Scientist: The target is a YihA family ribosome biogenesis GTP-binding protein from a Bacteroidota bacterium: MVRRYHVSEKYPSLPILALSGRSNVGKSSLLNRLVGAEVAGVSQKPGHTRAIYLYPDPKANWLWADLPGYGYAAVSKPQRQTWLTQIRRFLREARPFVWIVVDSQVPPQALDQAWATWLVQEGLSYGLLANKVDRLNQAERHRQRLILTEAYPTAQWIGWVSARTGEGLAALRAWIVQHLMHSTG

The starting design is a 71-residue minibinder: DDDDEEFAELFFIVELYAAGIIDKESEKDGEYEIEIGKKKIPFDVEFLDDGSAKVSLERNGKSWSSILKKN

Folding the sequences together gives this model.
Amino acid sequence: MVRRYHVSEKYPSLPILALSGRSNVGKSSLLNRLVGAEVAGVSQKPGHTRAIYLYPDPKANWLWADLPGYGYAAVSKPQRQTWLTQIRRFLREARPFVWIVVDSQVPPQALDQAWATWLVQEGLSYGLLANKVDRLNQAERHRQRLILTEAYPTAQWIGWVSARTGEGLAALRAWIVQHLMHSTG
Amino acid sequence: DDDDEEFAELFFIVELYAAGIIDKESEKDGEYEIEIGKKKIPFDVEFLDDGSAKVSLERNGKSWSSILKKN
Repeated sequence: MVRRYHVSEKYPSLPILALSGRSNVGKSSLLNRLVGAEVAGVSQKPGHTRAIYLYPDPKANWLWADLPGYGYAAVSKPQRQTWLTQIRRFLREARPFVWIVVDSQVPPQALDQAWATWLVQEGLSYGLLANKVDRLNQAERHRQRLILTEAYPTAQWIGWVSARTGEGLAALRAWIVQHLMHSTG
Repeated sequence: DDDDEEFAELFFIVELYAAGIIDKESEKDGEYEIEIGKKKIPFDVEFLDDGSAKVSLERNGKSWSSILKKN
């Protein structure tokens, strides 16, 4: 059973890494793979406003946060406004490192770039996770690396991952340890 | 109004930008814009007496608005 925390509750003082992105980029599958359990359905309680949960990483001392995809905001107006309030409060209080998950097969999306710009304006650092890399051959991967690097010049890093095969996840964890983990003594 | 997913995603980003404007307490009613790709997307902000603001976006025959409270 995967332990989790609601952002409105007391939780461990650990680094928080948030997953964000548009619908259909495979964010839920990626989260499940990183946490090592089926957790996507738990964050979508029936009949309730969508909430932000924090999931301890099974191998390291950090928490994953699952932010609702932008398309989820198309539900009822009250649910959308609650979501926006929760997201604003979470980003202000938790100050997470944000991963923007994109589909590696898809050209840069203007909305993802606007989200990235907004994060930087709010003083947050972000990286890109280009998911579904298992669906690209070497020439396509080379081309996409050039395109995404140019489209996201403020990204701290671009990880090339596959939720389906697990490719790139070890490199992602190594990058997080090397660049985002700080000894507090 | 409309359930177009693309318009809803756009409005979400507009709301986040407007929320940043509201939180800084230095803004006036008016038309603002956000640059998405090479397009400039206009939206309106009307500040209310309690420090909250009404954010409105009209585009391609769709029109949404919401009230944003100061953090």

How does it sit?

Colleague: Every structure and binding outcome here is predicted, not measured. The binder's first helix lays Phe12, Ile13 and Leu16 across a hydrophobic patch formed by the target's Tyr70, Trp83, Leu84, Leu111, Trp115 and Trp118. At the edges, binder Glu9 and Asp23 form salt bridges with target Arg22 and Arg88, respectively.

Scientist: Taking the best binder so far as each mutant's parent, do you estimate that leucine 16 to glutamine strengthens, weakens or preserves binding?

Colleague: Weakens it greatly, by this estimate. Leu16 rests against target Leu84, Trp115 and Trp118, and its backbone hydrogen-bonds to Trp118. The mutant cannot be placed reliably, probably because a polar amide suits those greasy neighbours poorly.

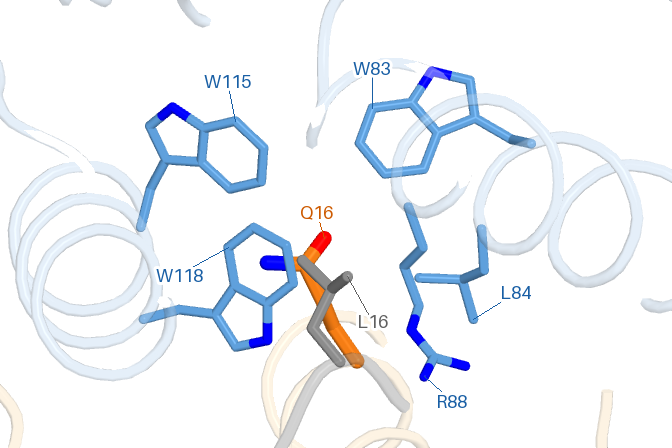
Leucine 16 (gray) to glutamine (orange), with target residues including Leu84, Trp115 and Trp118 in blue. In every panel, a dashed line is a polar contact in that particular model; the discussion ignores those that don't recur across predictions.

Scientist: Is leucine 16 to tyrosine deleterious to binding?

Colleague: Yes, severely so in the prediction. No dependable binding arrangement emerges. The space leucine fills beside the target's tryptophans may not accommodate a larger, rigid ring with a polar tip.

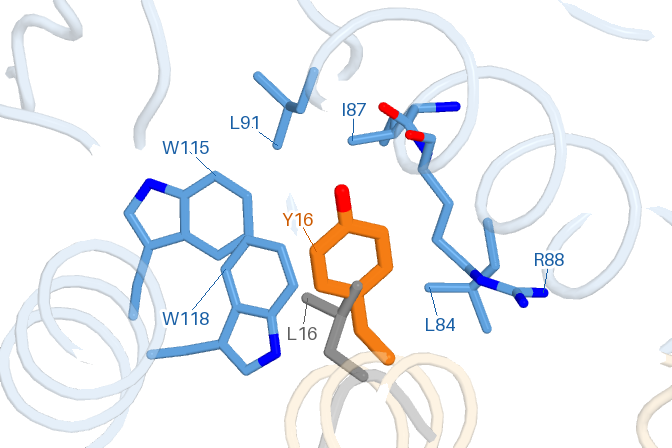
Leucine 16 to tyrosine, with target Leu84, Ile87, Trp115 and Trp118.

Scientist: Does alanine 8 to glutamate, with phenylalanine 11 to leucine, weaken the interaction?

Colleague: No, the modelled interaction is essentially unaffected, so the parent stays. Ala8 grazes target Ala74, whereas Glu8 forms a salt bridge with target Arg80, which either residue at 11 only brushes. Binder Lys24 also pairs with target Glu122, but Leu16 loses its backbone hydrogen bond, perhaps offsetting the gains.

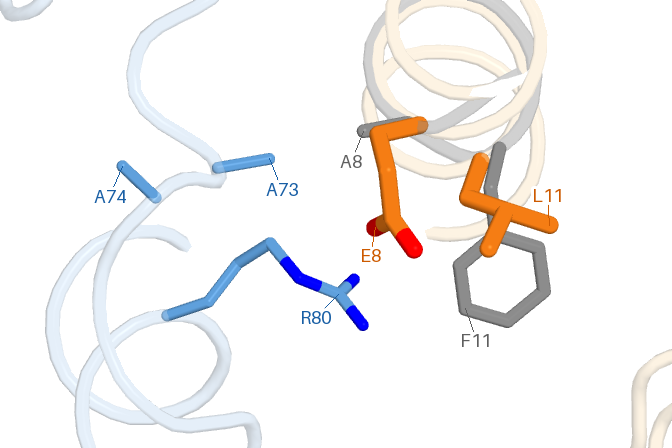
Alanine 8 to glutamate and phenylalanine 11 to leucine, with target Ala73, Ala74 and Arg80.

Scientist: What is your estimate for phenylalanine 12 to histidine plus isoleucine 36 to alanine?

Colleague: Binding is preserved, by this estimate, and neither is kept. His12 trades phenylalanine's hydrophobic contacts for target Gly71 and Arg80, hydrogen-bonding to the glycine's backbone. On the binder's first strand, Ala36 retains target Ala110 and adds Ala114. These and new contacts elsewhere may compensate for the lost packing.

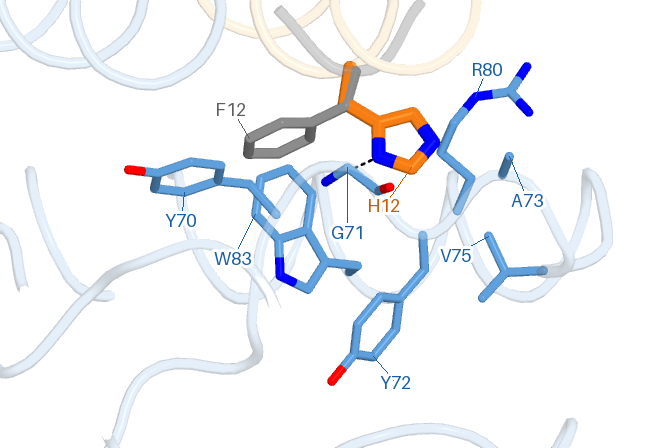
Phenylalanine 12 to histidine, with target Tyr70, Gly71, Arg80 and Trp83.

Scientist: Is glutamate 15 to leucine, with tyrosine 17 to leucine, deleterious?

Colleague: Yes, it is predicted to be. The parent's Glu15 lies against target Leu84 and its Tyr17 against target Trp118, while the mutant has no trustworthy placement. Either replacement could be responsible.

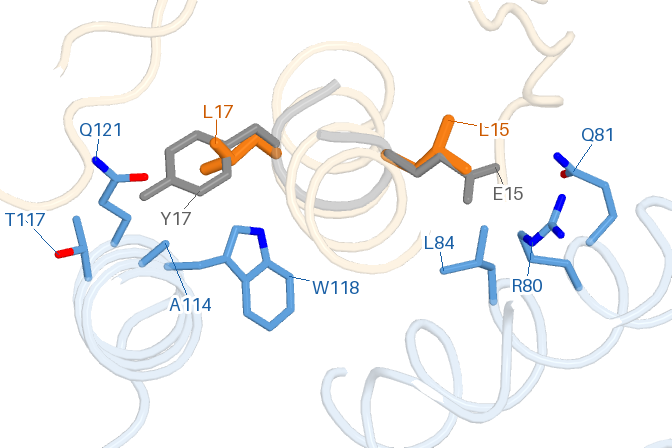
Glutamate 15 and tyrosine 17 each to leucine, with target Leu84 and Trp118.

Scientist: Does phenylalanine 11 to tyrosine, with leucine 16 to alanine, weaken the interaction?

Colleague: Yes, the computed interaction weakens sharply, leaving the binder's position uncertain. Phe11 only skims target Arg80, so I suspect alanine is too short to replace Leu16 against the target's tryptophans, though the pair does not isolate that.

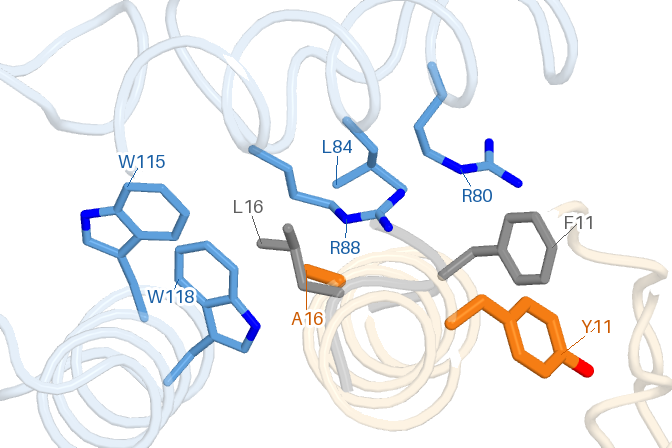
Phenylalanine 11 to tyrosine and leucine 16 to alanine, with target Arg80, Trp115 and Trp118.

Scientist: How would you call glutamate 5 to methionine plus tyrosine 17 to proline?

Colleague: Weaker, by this estimate, with no reliable fit. Glu5 hardly reaches target Ser23, whereas Tyr17 leans on target Trp118. Proline removes that ring and lacks the amide hydrogen a helix uses, making it the likelier cause.

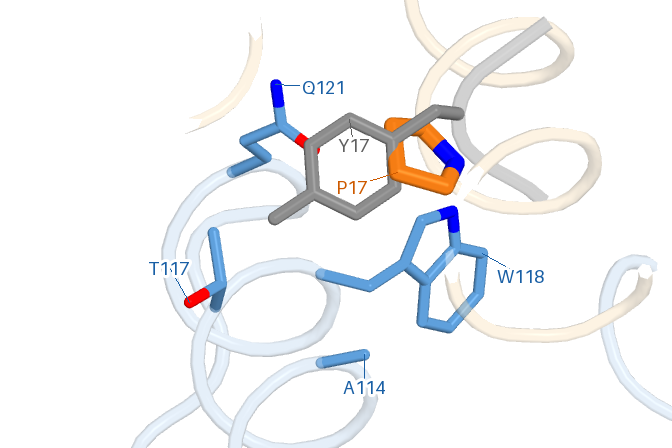
Tyrosine 17 to proline, with target Ala114, Thr117, Trp118 and Gln121.

Scientist: Is alanine 19 to phenylalanine deleterious?

Colleague: No, it is predicted to be neutral, and alanine stays. The ring keeps alanine's contact with target Arg88 and adds Leu84, but binder Lys69 loses its backbone hydrogen bond to that arginine. The effects may cancel.

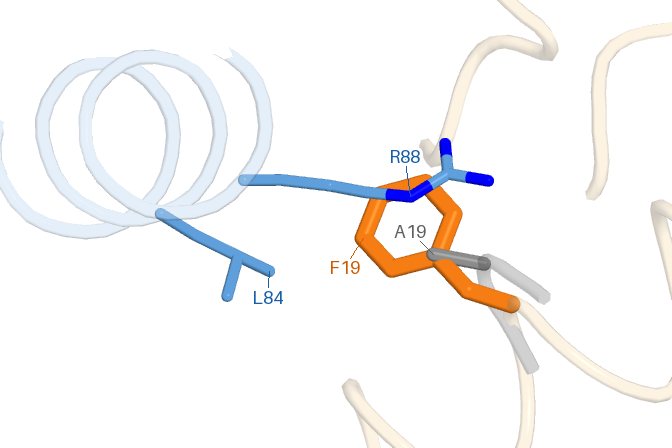
Alanine 19 to phenylalanine, with target Leu84 and Arg88.

Scientist: Does leucine 16 to methionine, with tyrosine 17 to threonine, weaken the interaction?

Colleague: No, the modelled interaction tightens, and this mutant becomes the parent. Met16 keeps leucine's contacts and adds target Arg88, while Thr17 only grazes target Trp118. A flexible, nonpolar methionine may fit well enough to outweigh losing tyrosine's packing, but neither replacement appears alone.

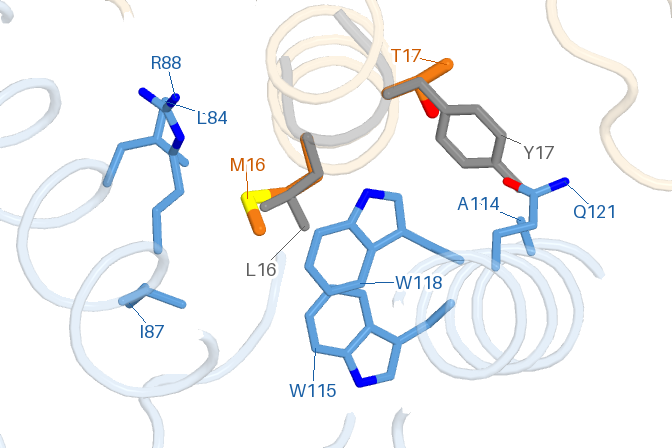
Leucine 16 to methionine and tyrosine 17 to threonine, with target Leu84, Arg88, Trp115 and Trp118.

Scientist: Does aspartate 4 to glutamate, with glutamate 15 to alanine, strengthen, weaken or preserve binding?

Colleague: Strengthens, by this estimate, and both carry forward. Neither residue at 4 makes lasting target contact. Ala15 still meets target Leu84 but gives up the salt bridge Glu15 makes with target Arg80 in the parent. The contacts do not explain the gain.

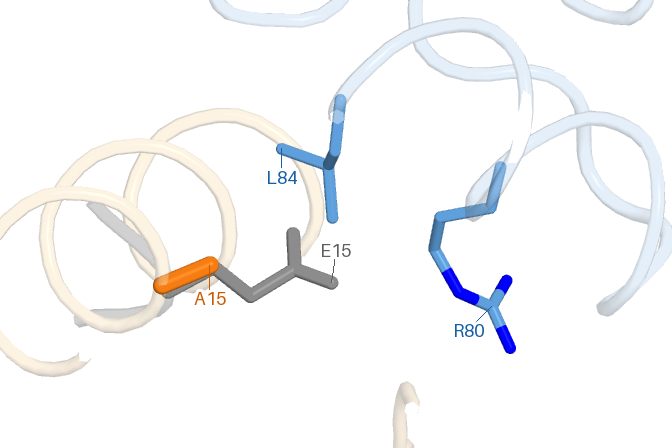
Glutamate 15 to alanine, with target Arg80 and Leu84.

Scientist: Is alanine 15 to glutamate, with serine 66 to valine, deleterious?

Colleague: Yes, strongly, as predicted here, and no convincing complex emerges. Ala15 sits against target Leu84, and Ser66, on the binder's fourth strand, brushes target Arg80, Gln81 and Leu84. Earlier parents accommodate Glu15, so valine may contribute, perhaps by crowding the same area.

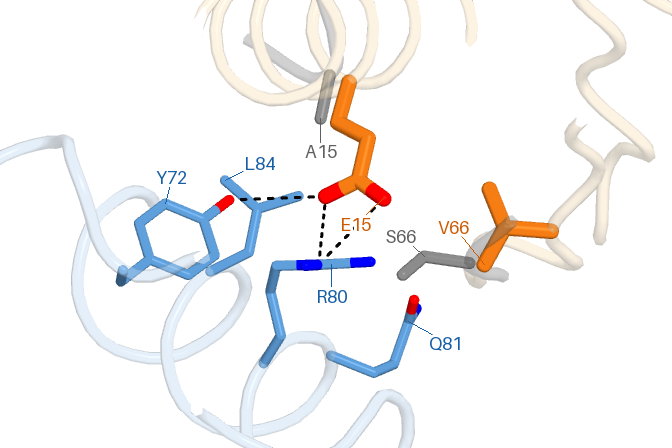
Alanine 15 to glutamate and serine 66 to valine, with target Arg80, Gln81 and Leu84.

Scientist: Does phenylalanine 12 to leucine weaken the interaction?

Colleague: Yes, the predicted interaction is far weaker. Phe12 nestles among target Tyr70, Trp83, Leu84, Ile87 and Trp115, whereas the mutant cannot be placed with confidence. Since histidine is tolerated in an earlier pair, a flat ring may matter more than hydrophobicity alone.

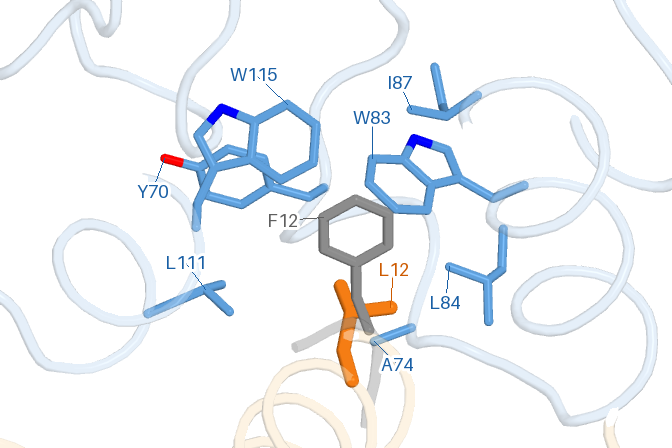
Phenylalanine 12 to leucine, with target Tyr70, Trp83, Leu84, Ile87 and Trp115.

Scientist: What is your estimate for alanine 8 to glutamate plus serine 66 to valine?

Colleague: Much weaker binding, by this estimate. Position 8 shifts from target Gly71 to Ala73, and Val66 presses on target Gln81 and Leu84, which serine only brushes. Those contacts do not explain the loss. Both mutants carrying Val66 fare very poorly, which casts suspicion on it without isolating it.

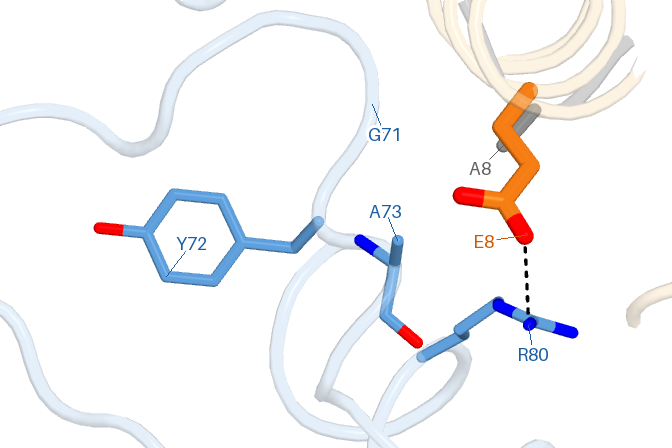
Alanine 8 to glutamate, with target Gly71, Tyr72, Ala73 and Arg80.

Scientist: Is glutamate 9 to glutamine, with tryptophan 64 to aspartate, deleterious?

Colleague: No, it is computed to be neutral, so the parent stands. Gln9 swaps the salt bridge with target Arg22 for hydrogen bonds to it and target Asp112. On the fourth strand, Asp64 replaces packing against target Arg80 with a salt bridge. Binder Met16 loses its backbone hydrogen bond and its contact with target Trp115, so gains and losses may balance.

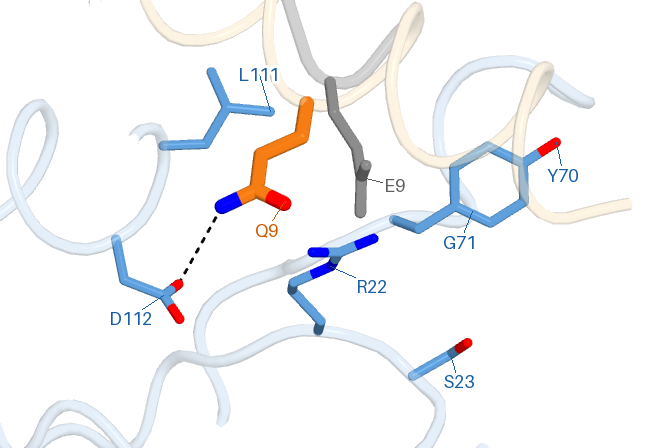
Glutamate 9 to glutamine, with target Arg22, Tyr70, Leu111 and Asp112.

Scientist: Does threonine 17 to phenylalanine weaken the interaction?

Colleague: No, the predicted interaction tightens, making this the parent. Where threonine scarcely reaches target Trp118, phenylalanine lies against Ala114, Thr117 and Trp118. The broad ring probably helps by covering more of that target helix.

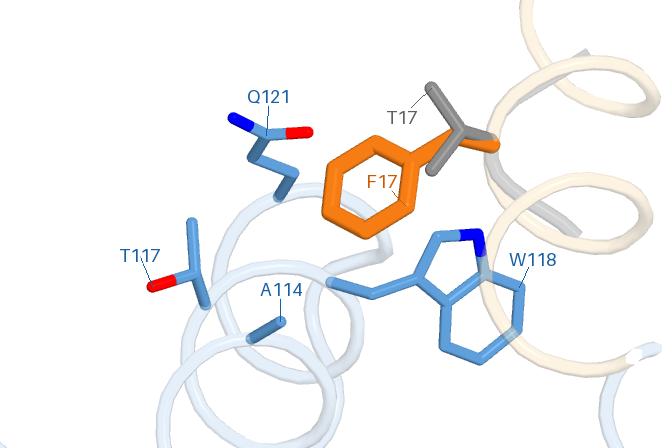
Threonine 17 to phenylalanine, with target Ala114, Thr117 and Trp118.

Scientist: Does alanine 8 to glutamate, with lysine 28 to phenylalanine, strengthen, weaken or preserve binding?

Colleague: Weakens, by this estimate. Ala8 fits against target Gly71 and Ala74, while Glu8 moves to target Ala73 and hydrogen-bonds to its backbone. Position 28, in a binder loop, makes no lasting target contact either way. Glu8 also appears in a neutral pair, so the cause is unclear.

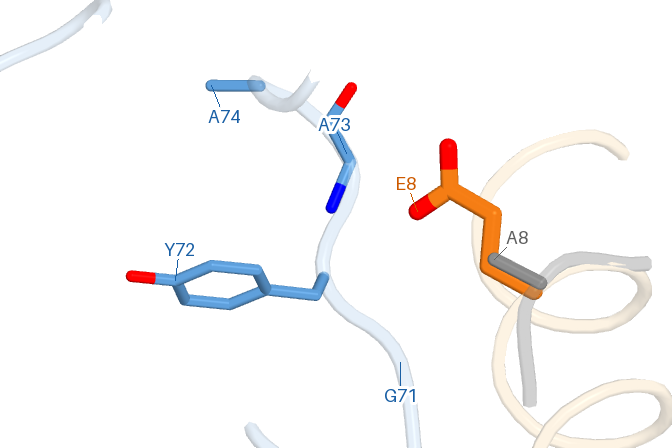
Alanine 8 to glutamate, with target Gly71, Ala73 and Ala74.

Scientist: Which design comes out best?

Colleague: The one carrying Glu4, Ala15, Met16 and Phe17, which has a confidently modelled interface and is predicted to bind far better than the start: DDDEEEFAELFFIVAMFAAGIIDKESEKDGEYEIEIGKKKIPFDVEFLDDGSAKVSLERNGKSWSSILKKN

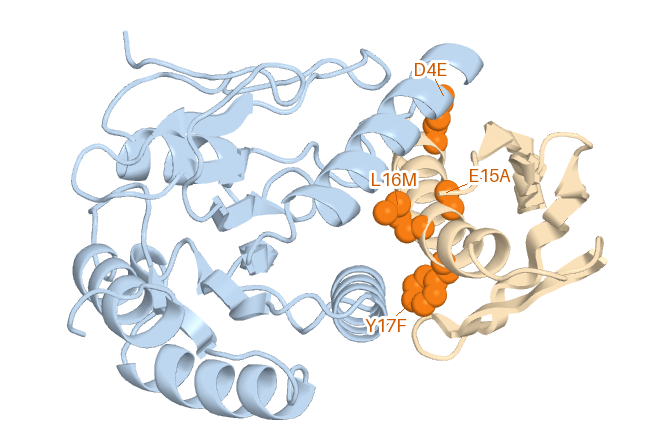
The final complex, with the target pale blue, the binder pale orange and side chains that differ from the start as orange spheres.

Scientist: What does this target want from a binder?

Colleague: The predictions favor a helix with a closely fitted hydrophobic face. That means a ring at binder position 12 against target Tyr70, Trp83 and Trp115, with Ile13 alongside. Position 16 suits a nonpolar chain such as methionine or leucine against target Trp115 and Trp118, and position 17 does better with phenylalanine than threonine. Alanine suffices at 15.

Around that core, binder Glu9 and Asp23 pair with target Arg22 and Arg88, though an extra salt bridge is no guarantee of improvement. The predictions argue against glutamine or tyrosine at 16 and leucine at 12. Less certainly, because they appear only in pairs, alanine at 16, proline at 17, valine at 66, glutamate at 8 and leucines at both 15 and 17 are also worth avoiding.